# Changing an antibody Fv against an HTH cro/C1-type protein

The starting design was an antibody Fv, a pair of heavy-chain and light-chain variable domains, and it had no reliably modelled position on its target, an HTH cro/C1-type domain-containing protein. All structures and binding effects here were computed rather than measured, and may be mistaken.

Target, possibly one domain of the protein: MKNDLKVRRARHELTQSDLAEAVDVSRQTISAIEAGRYNPSLELAFHLAEYFDCSIEDIFEPPLTKEESQS

Starting design: VH: EVQLQQSGPELVKPGASVKISCKASGYTFTRQIMNWVKQSHGKNLEWIGLIDPRFDKARYNQKFKGKATLTVDKSSRTAYMELLSLTSEDSAVYYCAREGPGRIDMDVWGAGTTVTVSS VL: DIQMTQTTSSLSASLGDRVTISCRASQDIEGRLHWYQQKPDGTVNLLIFYASRLQSGVPSRFSGSGSGTDYSLTISNLEQEDIATYFCQQTYGVPSTFGGGTKLEIK

Predicted starting complex, target first:
Amino acid sequence: MKNDLKVRRARHELTQSDLAEAVDVSRQTISAIEAGRYNPSLELAFHLAEYFDCSIEDIFEPPLTKEESQS
Amino acid sequence: EVQLQQSGPELVKPGASVKISCKASGYTFTRQIMNWVKQSHGKNLEWIGLIDPRFDKARYNQKFKGKATLTVDKSSRTAYMELLSLTSEDSAVYYCAREGPGRIDMDVWGAGTTVTVSS
Amino acid sequence: DIQMTQTTSSLSASLGDRVTISCRASQDIEGRLHWYQQKPDGTVNLLIFYASRLQSGVPSRFSGSGSGTDYSLTISNLEQEDIATYFCQQTYGVPSTFGGGTKLEIK
């Protein structure tokens, strides 16, 4: 899932570990989300959005439709 | 209506400092990041840095560390930039610009503050 | 730092023309590209954000396109009020950086 998490984190001068601590997950989880290798849970997505004072859709791009991803 | 009202032009001598203000109205000041931009010779735009008014936390372009200091006063909804140890290369127009809601752009700009450094 | 290049520093066109202003990034900026108009009096307006999204209140004759490293702003049906300098900006990396600007004149 494409996202702005790395950009938003860097603007606040946070390390991956700093952000992970703020939203109560591992640094490896933040790293995987930023790389697009792992989709956050809905709860984690809301915590991230709350931390940056924005909506989930401001951070994460909506996933592709099944037809687009399967063709 | 969202507005950013910048302080007036400054004529200063080399070695002095100057503090520029940017008063916000028409939106919740603490919910949107404020950027500062330098325009040299009426052409080149350079990003100086940003400040998150919720946390009073600034981030700087490395080029401007030690030159510029960004602060906010939440009660007056005003952002400030102080420029130190002025030289002729600091003569420019300086803009404040807020980010759009939930975005990383600059949707509203102040009118600019002209700083002229002359001996 | 990510360099933003607008190779055309000035451009002349006639009323009613369509013009395209180009902006190239030194690396992939994943659509984090914005277009600004600076009027002769110094007033700066956001036109396009995230490469192709039109800012509220901006006329639909302005449009943006591009991806990766190559982006463009298109102005259709030029009007007198479009006399300005146009800047691109990337917000993918820190520091954020601007193109050198393209001055548009109506001949």

Residues are numbered sequentially along each chain, not by an antibody convention. Each candidate was compared with the parent sequence, the best design up to that point.

## Light-chain Thr91Val

The first candidate changed light-chain Thr91 in CDR-L3, whose contacts were unknown without a settled pose. Predicted affinity rose, and this became the parent sequence. The Fv now had a defined position, with Val91 grazing target Val7. Replacing a hydroxyl with a methyl may have suited that nonpolar neighbor, though so faint a contact hardly explained the gain.

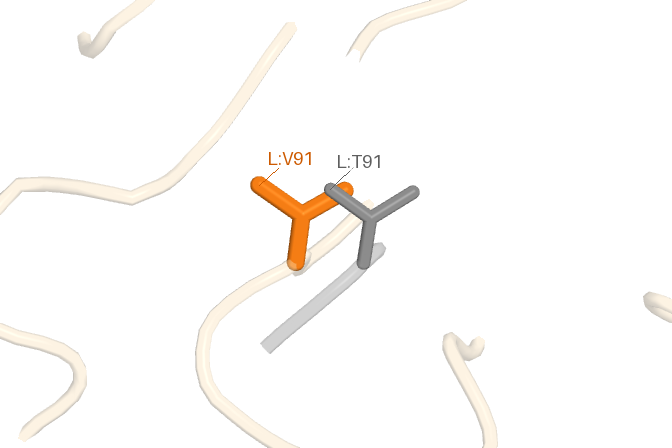
Light-chain Thr91Val, with the old side chain gray and the new one orange; target residues, blue in close-ups, are too distant to appear here. In every panel, a dashed line is a polar contact in that particular model; only those that persist from model to model count as bonds in the text.

## Heavy-chain Ile104Tyr; light-chain Arg32Lys and Tyr50Ile

Heavy-chain Ile104 in CDR-H3 had rested against target Arg8 and Arg11. Light-chain Arg32 in CDR-L1 had formed salt bridges with target Asp4 and Glu61, while Tyr50 in CDR-L2 brushed Asp4 and Arg8. The modelled interaction got much weaker, leaving no dependable pose. Tyrosine may have been too bulky between the target arginines, but the other changes could also have contributed.

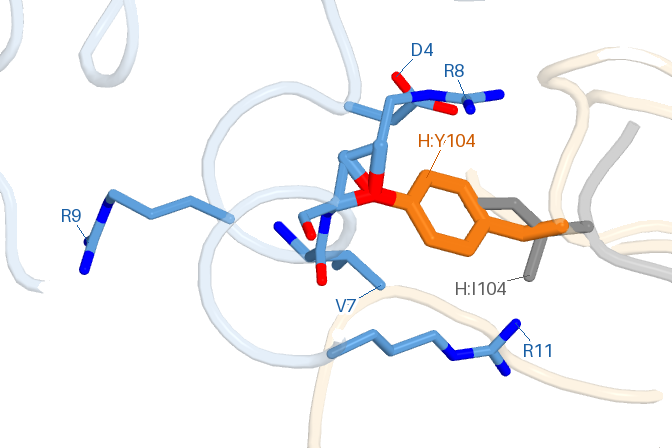
Heavy-chain Ile104Tyr beside target Asp4, Val7, Arg8, Arg9 and Arg11.

## Heavy-chain Arg31Tyr and Ala58Arg; light-chain Tyr50Trp

Heavy-chain Arg31 in CDR-H1 had lain against target Asp53 in a salt bridge. Heavy-chain Ala58 in CDR-H2 had skimmed target Glu13, and light-chain Tyr50 had skimmed Asp4 and Arg8. This candidate came out far behind in the prediction and could not be placed reliably. Losing the positive charge facing Asp53 was one plausible cost.

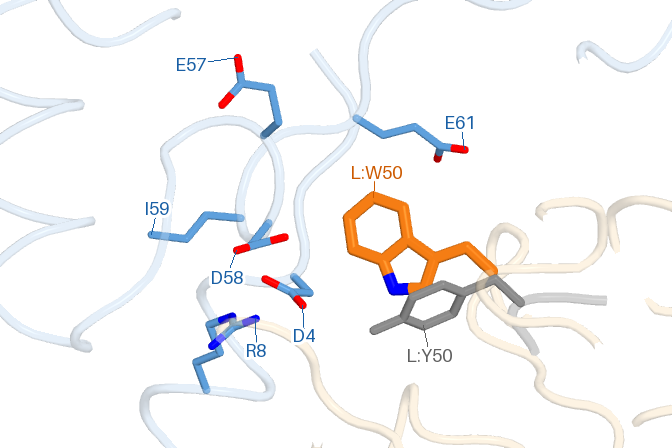
Light-chain Tyr50Trp with target Asp4, Arg8, Glu57, Asp58, Ile59 and Glu61.

## Heavy-chain Arg54Thr and Ile104Trp; light-chain Glu30Tyr

Heavy-chain Arg54 in CDR-H2 and light-chain Glu30 in CDR-L1 had made marginal contact with target Asp53 and Lys2, respectively; heavy-chain Ile104 had packed against Arg8 and Arg11. Predicted affinity fell sharply, and the pose became uncertain. Tryptophan may have crowded the target helix, while both other changes removed charges that complemented their neighbors.

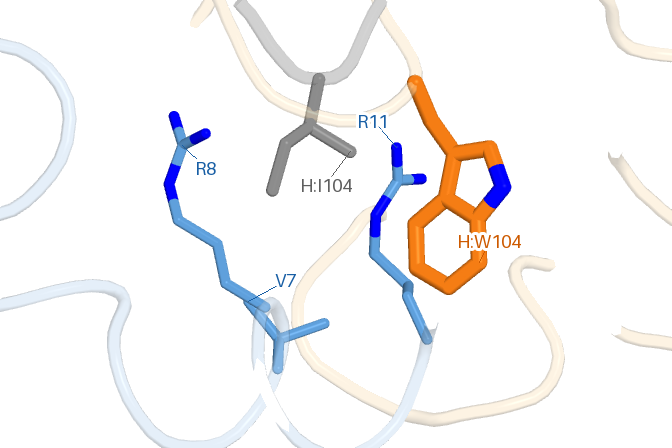
Heavy-chain Ile104Trp overlaid on the parent's pose, with target Val7, Arg8 and Arg11.

## Heavy-chain Glu99Asp; light-chain Val91Thr and Val94Pro

Heavy-chain Glu99 in CDR-H3 had formed a salt bridge with target Arg11. In light-chain CDR-L3, Val91 had grazed target Val7, and Val94 had grazed Val7, Ala10 and Arg11. The combination was computed to be strongly unfavorable, with no settled pose. Restoring Thr91 undid the earlier gain's only change, making it the likeliest cause; the other two could not be judged separately.

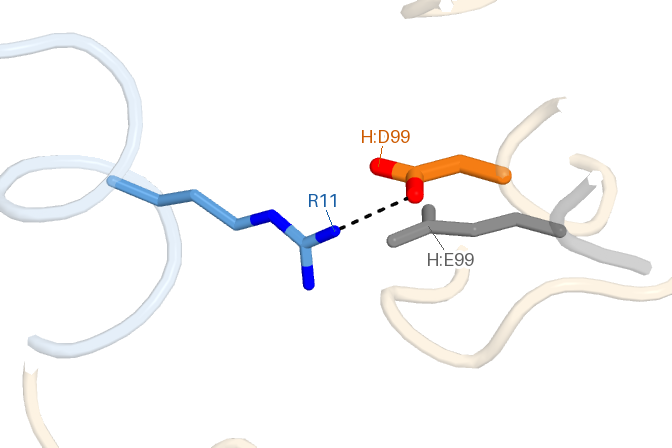
Heavy-chain Glu99Asp beside target Arg11.

## Heavy-chain Arg31Leu, Leu50Met and Arg54Leu

Heavy-chain Arg31 had paired with target Asp53, which Arg54 also approached, and Leu50 in CDR-H2 had leaned on target Arg11. The candidate was expected to be a much weaker binder, and its position was unresolved. The leucines removed positive charge near Asp53, and flexible methionine may have supported Arg11 less well than a branched side chain.

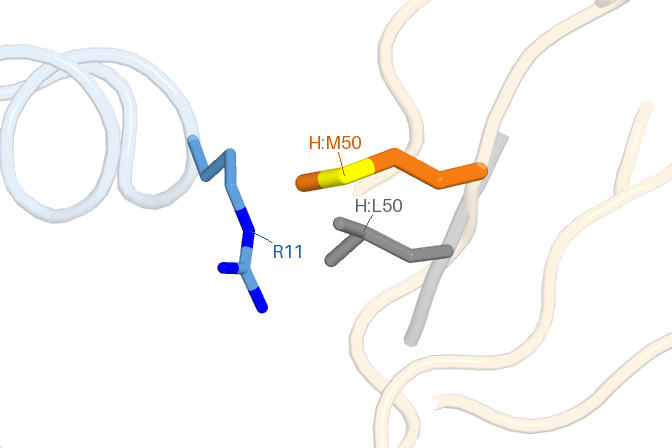
Heavy-chain Leu50Met beside target Arg11.

## Heavy-chain Leu50Gln and Ile104Gln; light-chain Arg32His

Heavy-chain Leu50 and Ile104 had both packed against target Arg11, with Ile104 also meeting Arg8. Light-chain Arg32 had bridged to target Asp4 and Glu61. The modelled interaction weakened greatly, and no trustworthy pose emerged. Arginine has a hydrocarbon stem beneath its charged tip, and polar glutamines probably made poorer partners for those stems.

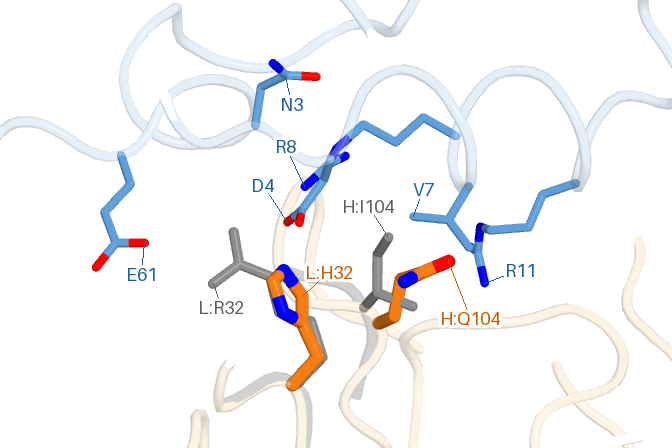
Heavy-chain Ile104Gln and light-chain Arg32His overlaid on the parent's pose, near target Asp4, Val7, Arg8, Arg11 and Glu61.

## Heavy-chain Arg31Glu and Ile104Val; light-chain Glu30Ser

Heavy-chain Arg31 had paired with target Asp53, heavy-chain Ile104 had lain against Arg8 and Arg11, and light-chain Glu30 had just reached Lys2. Predicted affinity dropped steeply, without a credible pose. Glu31 would be expected to repel Asp53, so the result said little about whether valine was too small at position 104.

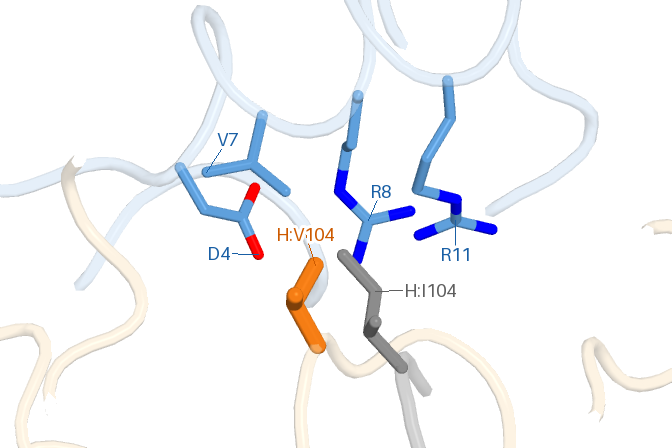
Heavy-chain Ile104Val with target Asp4, Val7, Arg8 and Arg11.

## Heavy-chain Arg31His; light-chain Arg32Tyr and Tyr92Gly

Heavy-chain Arg31 had formed its salt bridge with target Asp53, and light-chain Arg32 with Asp4 and Glu61. Light-chain Tyr92 in CDR-L3 had lightly touched target Val7. The candidate came out behind in the prediction, though by less than the preceding losses. Its pose was also uncertain. Mostly neutral histidine was probably a poor partner for Asp53, and glycine may have loosened CDR-L3.

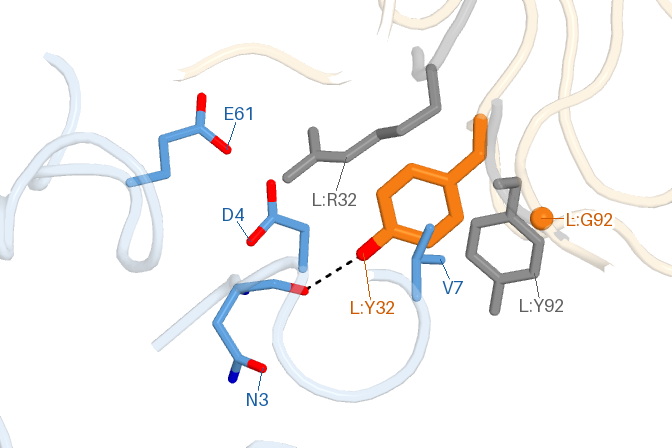
Light-chain Arg32Tyr and Tyr92Gly with target Asn3, Asp4, Val7 and Glu61.

## Heavy-chain Asp52Asn and Ile104Tyr; light-chain Arg32His

Heavy-chain Asp52 in CDR-H2 had brushed target His12, and Ile104 had packed against Arg8 and Arg11. Light-chain Arg32 had paired with target Asp4 and Glu61. These changes were computed to be highly unfavorable, and the Fv found no clear position. An aromatic ring at 104 again suggested crowding, although it was never tested alone.

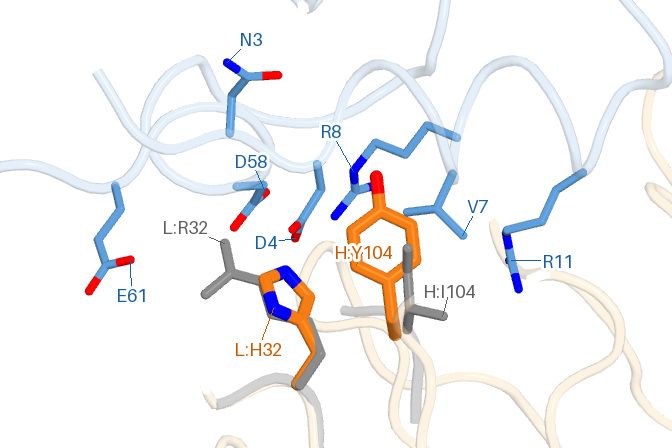
Heavy-chain Ile104Tyr and light-chain Arg32His overlaid on the parent's pose, near target Asp4, Val7, Arg8, Arg11 and Glu61.

## Heavy-chain Leu50Gln and Arg103Tyr; light-chain Gly93Tyr

Heavy-chain Leu50 had supported target Arg11. Heavy-chain Arg103 in CDR-H3 had only skimmed target Arg8, as light-chain Gly93 in CDR-L3 had Val7. The modelled interaction got far weaker and the pose was lost. Glutamine made the surface against Arg11 more polar, and either tyrosine could have disturbed its loop.

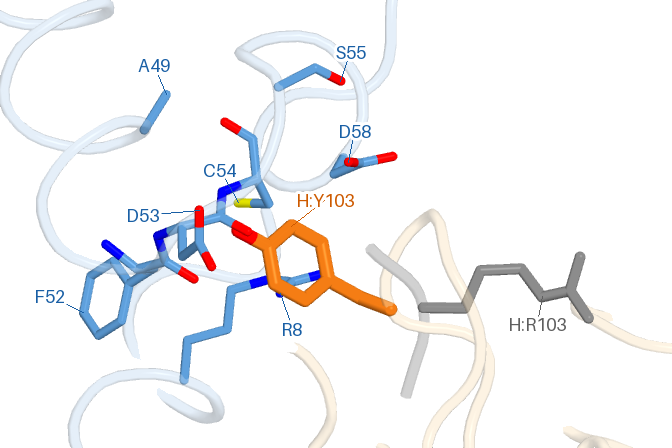
Heavy-chain Arg103Tyr overlaid on the parent's pose, with target residues including Arg8, Asp53 and Asp58.

## Heavy-chain Leu50Ile and Glu99Asp; light-chain Arg32Met

Heavy-chain Leu50 and Glu99 had met target Arg11 through packing and a salt bridge, respectively, while light-chain Arg32 had bridged to Asp4 and Glu61. Predicted affinity rose substantially, and all three changes entered the parent sequence.

Ile50 and Asp99 preserved their predecessors' contacts, and light-chain Met32 packed against target Asp4 and Val7. Heavy-chain Asn35 gained a hydrogen bond to Arg11, while heavy-chain Arg59 now lay against target His12 and hydrogen-bonded to its backbone. The shorter acid and differently branched Ile50 may have seated Arg11 better, though no change could take sole credit. The light-chain Arg32 salt bridges were evidently dispensable in this combination.

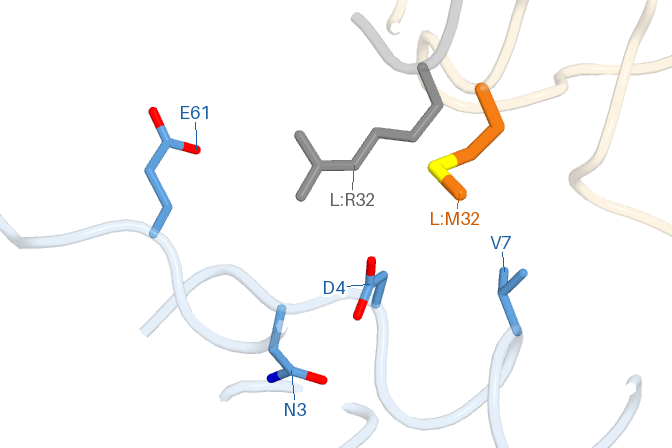
Light-chain Arg32Met with target Asn3, Asp4, Val7 and Glu61.

## Heavy-chain Asp52Glu, Arg59Glu and Gly102Lys

In heavy-chain CDR-H2, Asp52 had grazed target His12, while Arg59 had packed against His12 and Glu13, bonding to the former's backbone and forming a salt bridge with the latter. The backbone of Gly102 in CDR-H3 had hydrogen-bonded to target Arg8. This candidate was expected to be a far weaker binder and lacked a reliable pose. Glu59 facing Glu13 and Lys102 beside Arg8 both plausibly introduced repulsion.

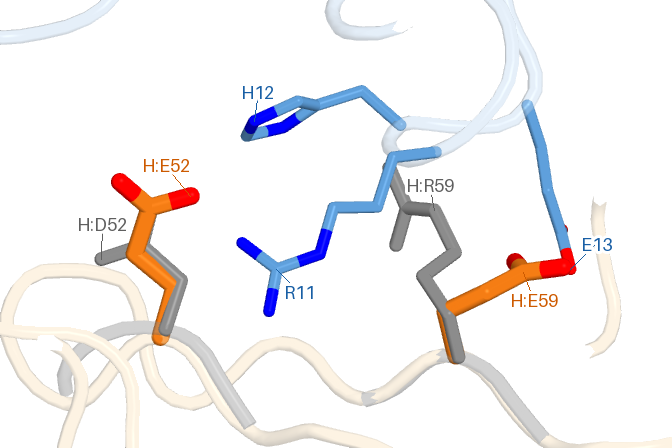
Heavy-chain Arg59Glu and Asp52Glu overlaid on the parent's pose, with target Arg11, His12 and Glu13.

## Heavy-chain Arg31Lys and Gln32Gly; light-chain Val94Pro

Heavy-chain Arg31 had packed and paired with target Asp53, while neighboring Gln32 had no lasting target contact. Light-chain Val94 had rested on target Ala10. Predicted affinity was essentially unchanged, so the parent sequence stayed.

Lys31 kept the salt bridge, Pro94 still met Ala10, and Gly32 made no steady contact. Light-chain Tyr92 gained a hydrogen bond to target Lys6, while heavy-chain Arg54 stopped packing against Asp53. Lysine's acceptance suggested that positive charge was what position 31 needed.

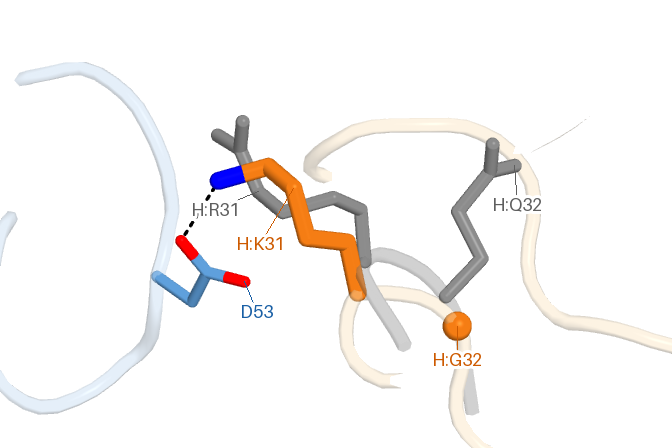
Heavy-chain Arg31Lys and Gln32Gly with target Asp53.

## Heavy-chain Ile33Leu

Heavy-chain Ile33 in CDR-H1 had made only glancing contact with target Arg11 and His12. The candidate came out far behind in the prediction, with no dependable pose. Those contacts did not explain such a loss; isoleucine's branching near the backbone may have helped shape the surface around Arg11.

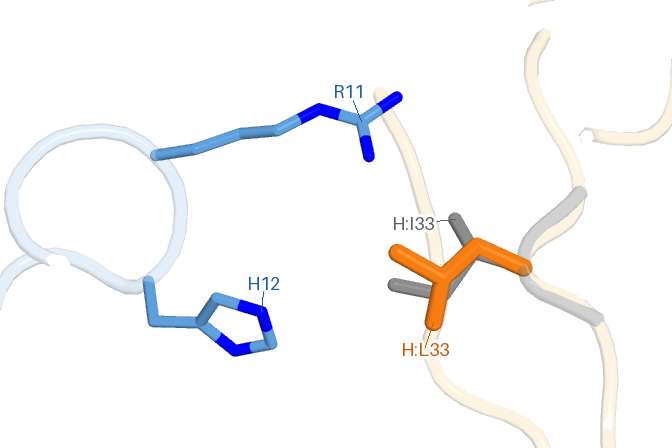
Heavy-chain Ile33Leu overlaid on the parent's pose, with target Arg11 and His12.

## Light-chain Gln55Glu

Light-chain Gln55 in CDR-L2 had no persistent contact with the target. The modelled interaction stayed about the same, and the change was not kept. Glu55 likewise made no steady contact, so its charge probably lay too far away to matter.

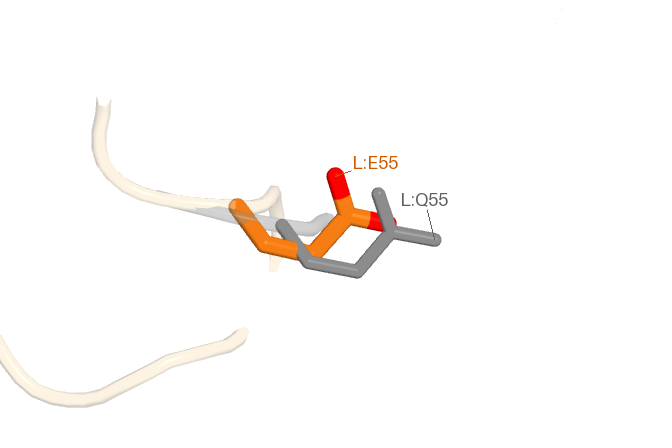
Light-chain Gln55Glu, with no target residue near enough to show.

## Heavy-chain Gln32Gly; light-chain Met32Asn and Val94Pro

Heavy-chain Gln32 had made no steady target contact. Light-chain Met32 had packed against target Asp4 and Val7, and Val94 against Ala10. The modelled interaction got stronger, and this candidate became the parent sequence.

Asn32 packed against Val7 alone, Pro94 kept Ala10, and Gly32 stayed out of steady contact. Heavy-chain Arg31 and Arg54 lost their packing on target Asp53, as did Arg59 on His12, so the contacts did not explain the gain. Gly32 and Pro94 had earlier been neutral alongside Lys31, which hinted at a benefit from Asn32 without isolating it.

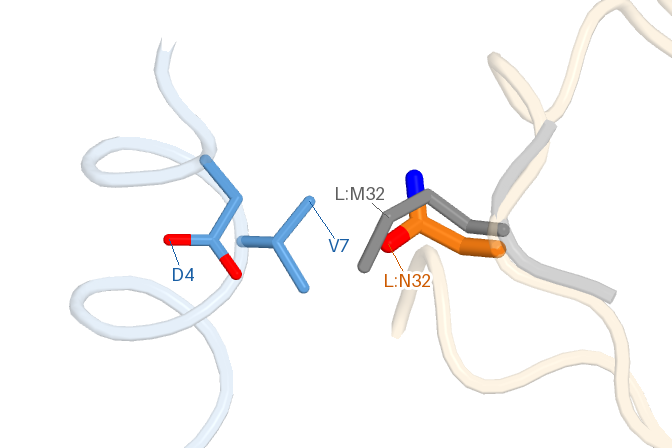
Light-chain Met32Asn with target Asp4 and Val7.

## Heavy-chain Arg103Tyr

Heavy-chain Arg103 had only brushed target Arg8. Its replacement was computed to be very unfavorable, and the pose became unreliable. That light contact could not account for the loss. Arginine may have maintained the shape of CDR-H3 or offered longer-range attraction to target Asp58.

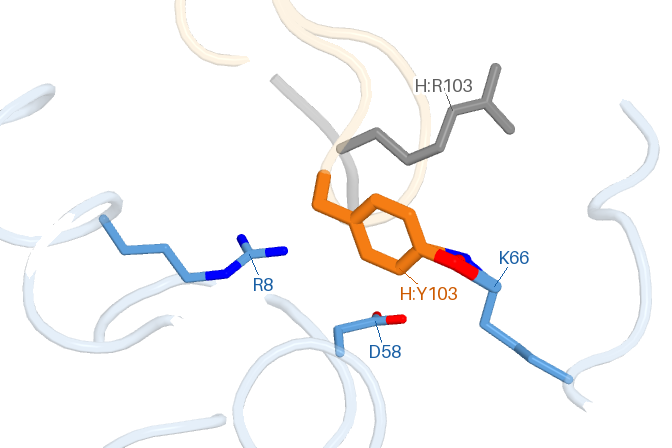
Heavy-chain Arg103Tyr with target Arg8, Asp58 and Lys66.

## The final design

The best design carried heavy-chain Gln32Gly, Leu50Ile and Glu99Asp, with light-chain Arg32Asn, Thr91Val and Val94Pro. It was expected to be a much stronger binder than the start, though its modelled interface was only moderately certain.

Final sequence: VH: EVQLQQSGPELVKPGASVKISCKASGYTFTRGIMNWVKQSHGKNLEWIGIIDPRFDKARYNQKFKGKATLTVDKSSRTAYMELLSLTSEDSAVYYCARDGPGRIDMDVWGAGTTVTVSS VL: DIQMTQTTSSLSASLGDRVTISCRASQDIEGNLHWYQQKPDGTVNLLIFYASRLQSGVPSRFSGSGSGTDYSLTISNLEQEDIATYFCQQVYGPPSTFGGGTKLEIK

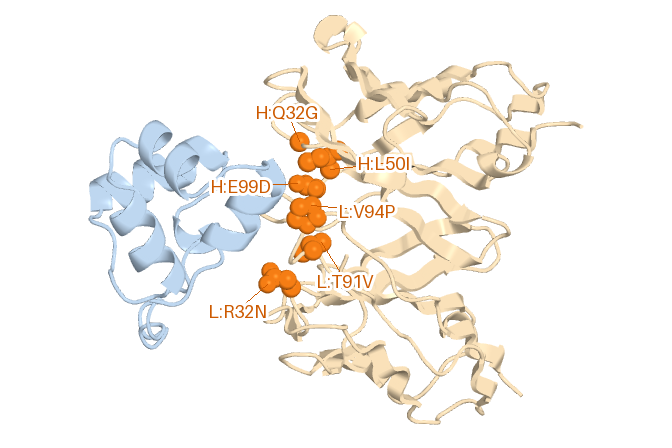
The final complex, with the target pale blue, the binder pale orange and side chains that differ from the start as orange spheres.

## What this target wants from a binder

The predictions favored a binder centered on the target helix from Lys6 to His12, especially Arg11. That arginine took a salt bridge from heavy-chain Asp99, a hydrogen bond from Asn35, and branched nonpolar packing from Ile50 and Ile104. Target Arg8 met Ile104 and the backbone of heavy-chain Gly102.

On the light chain, the predictions favored compact side chains near target Val7 and Ala10: Asn32, Val91, and proline or valine at 94. Light-chain Glu30 formed a salt bridge with target Lys6, while Tyr92 hydrogen-bonded to Lys6 and packed against it and Val7. The target's acidic loop residues were matched by positive charges, with heavy-chain Arg59 facing Glu13 and arginine or lysine at heavy-chain 31 facing Asp53.

The predictions argued against removing those positive charges, putting glutamine or methionine at heavy-chain 50, or replacing Ile104, although all of that evidence came from combined changes. The clearest warnings were heavy-chain Ile33Leu and Arg103Tyr, each of which sharply lowered predicted affinity on its own, even though the original residue scarcely touched the target.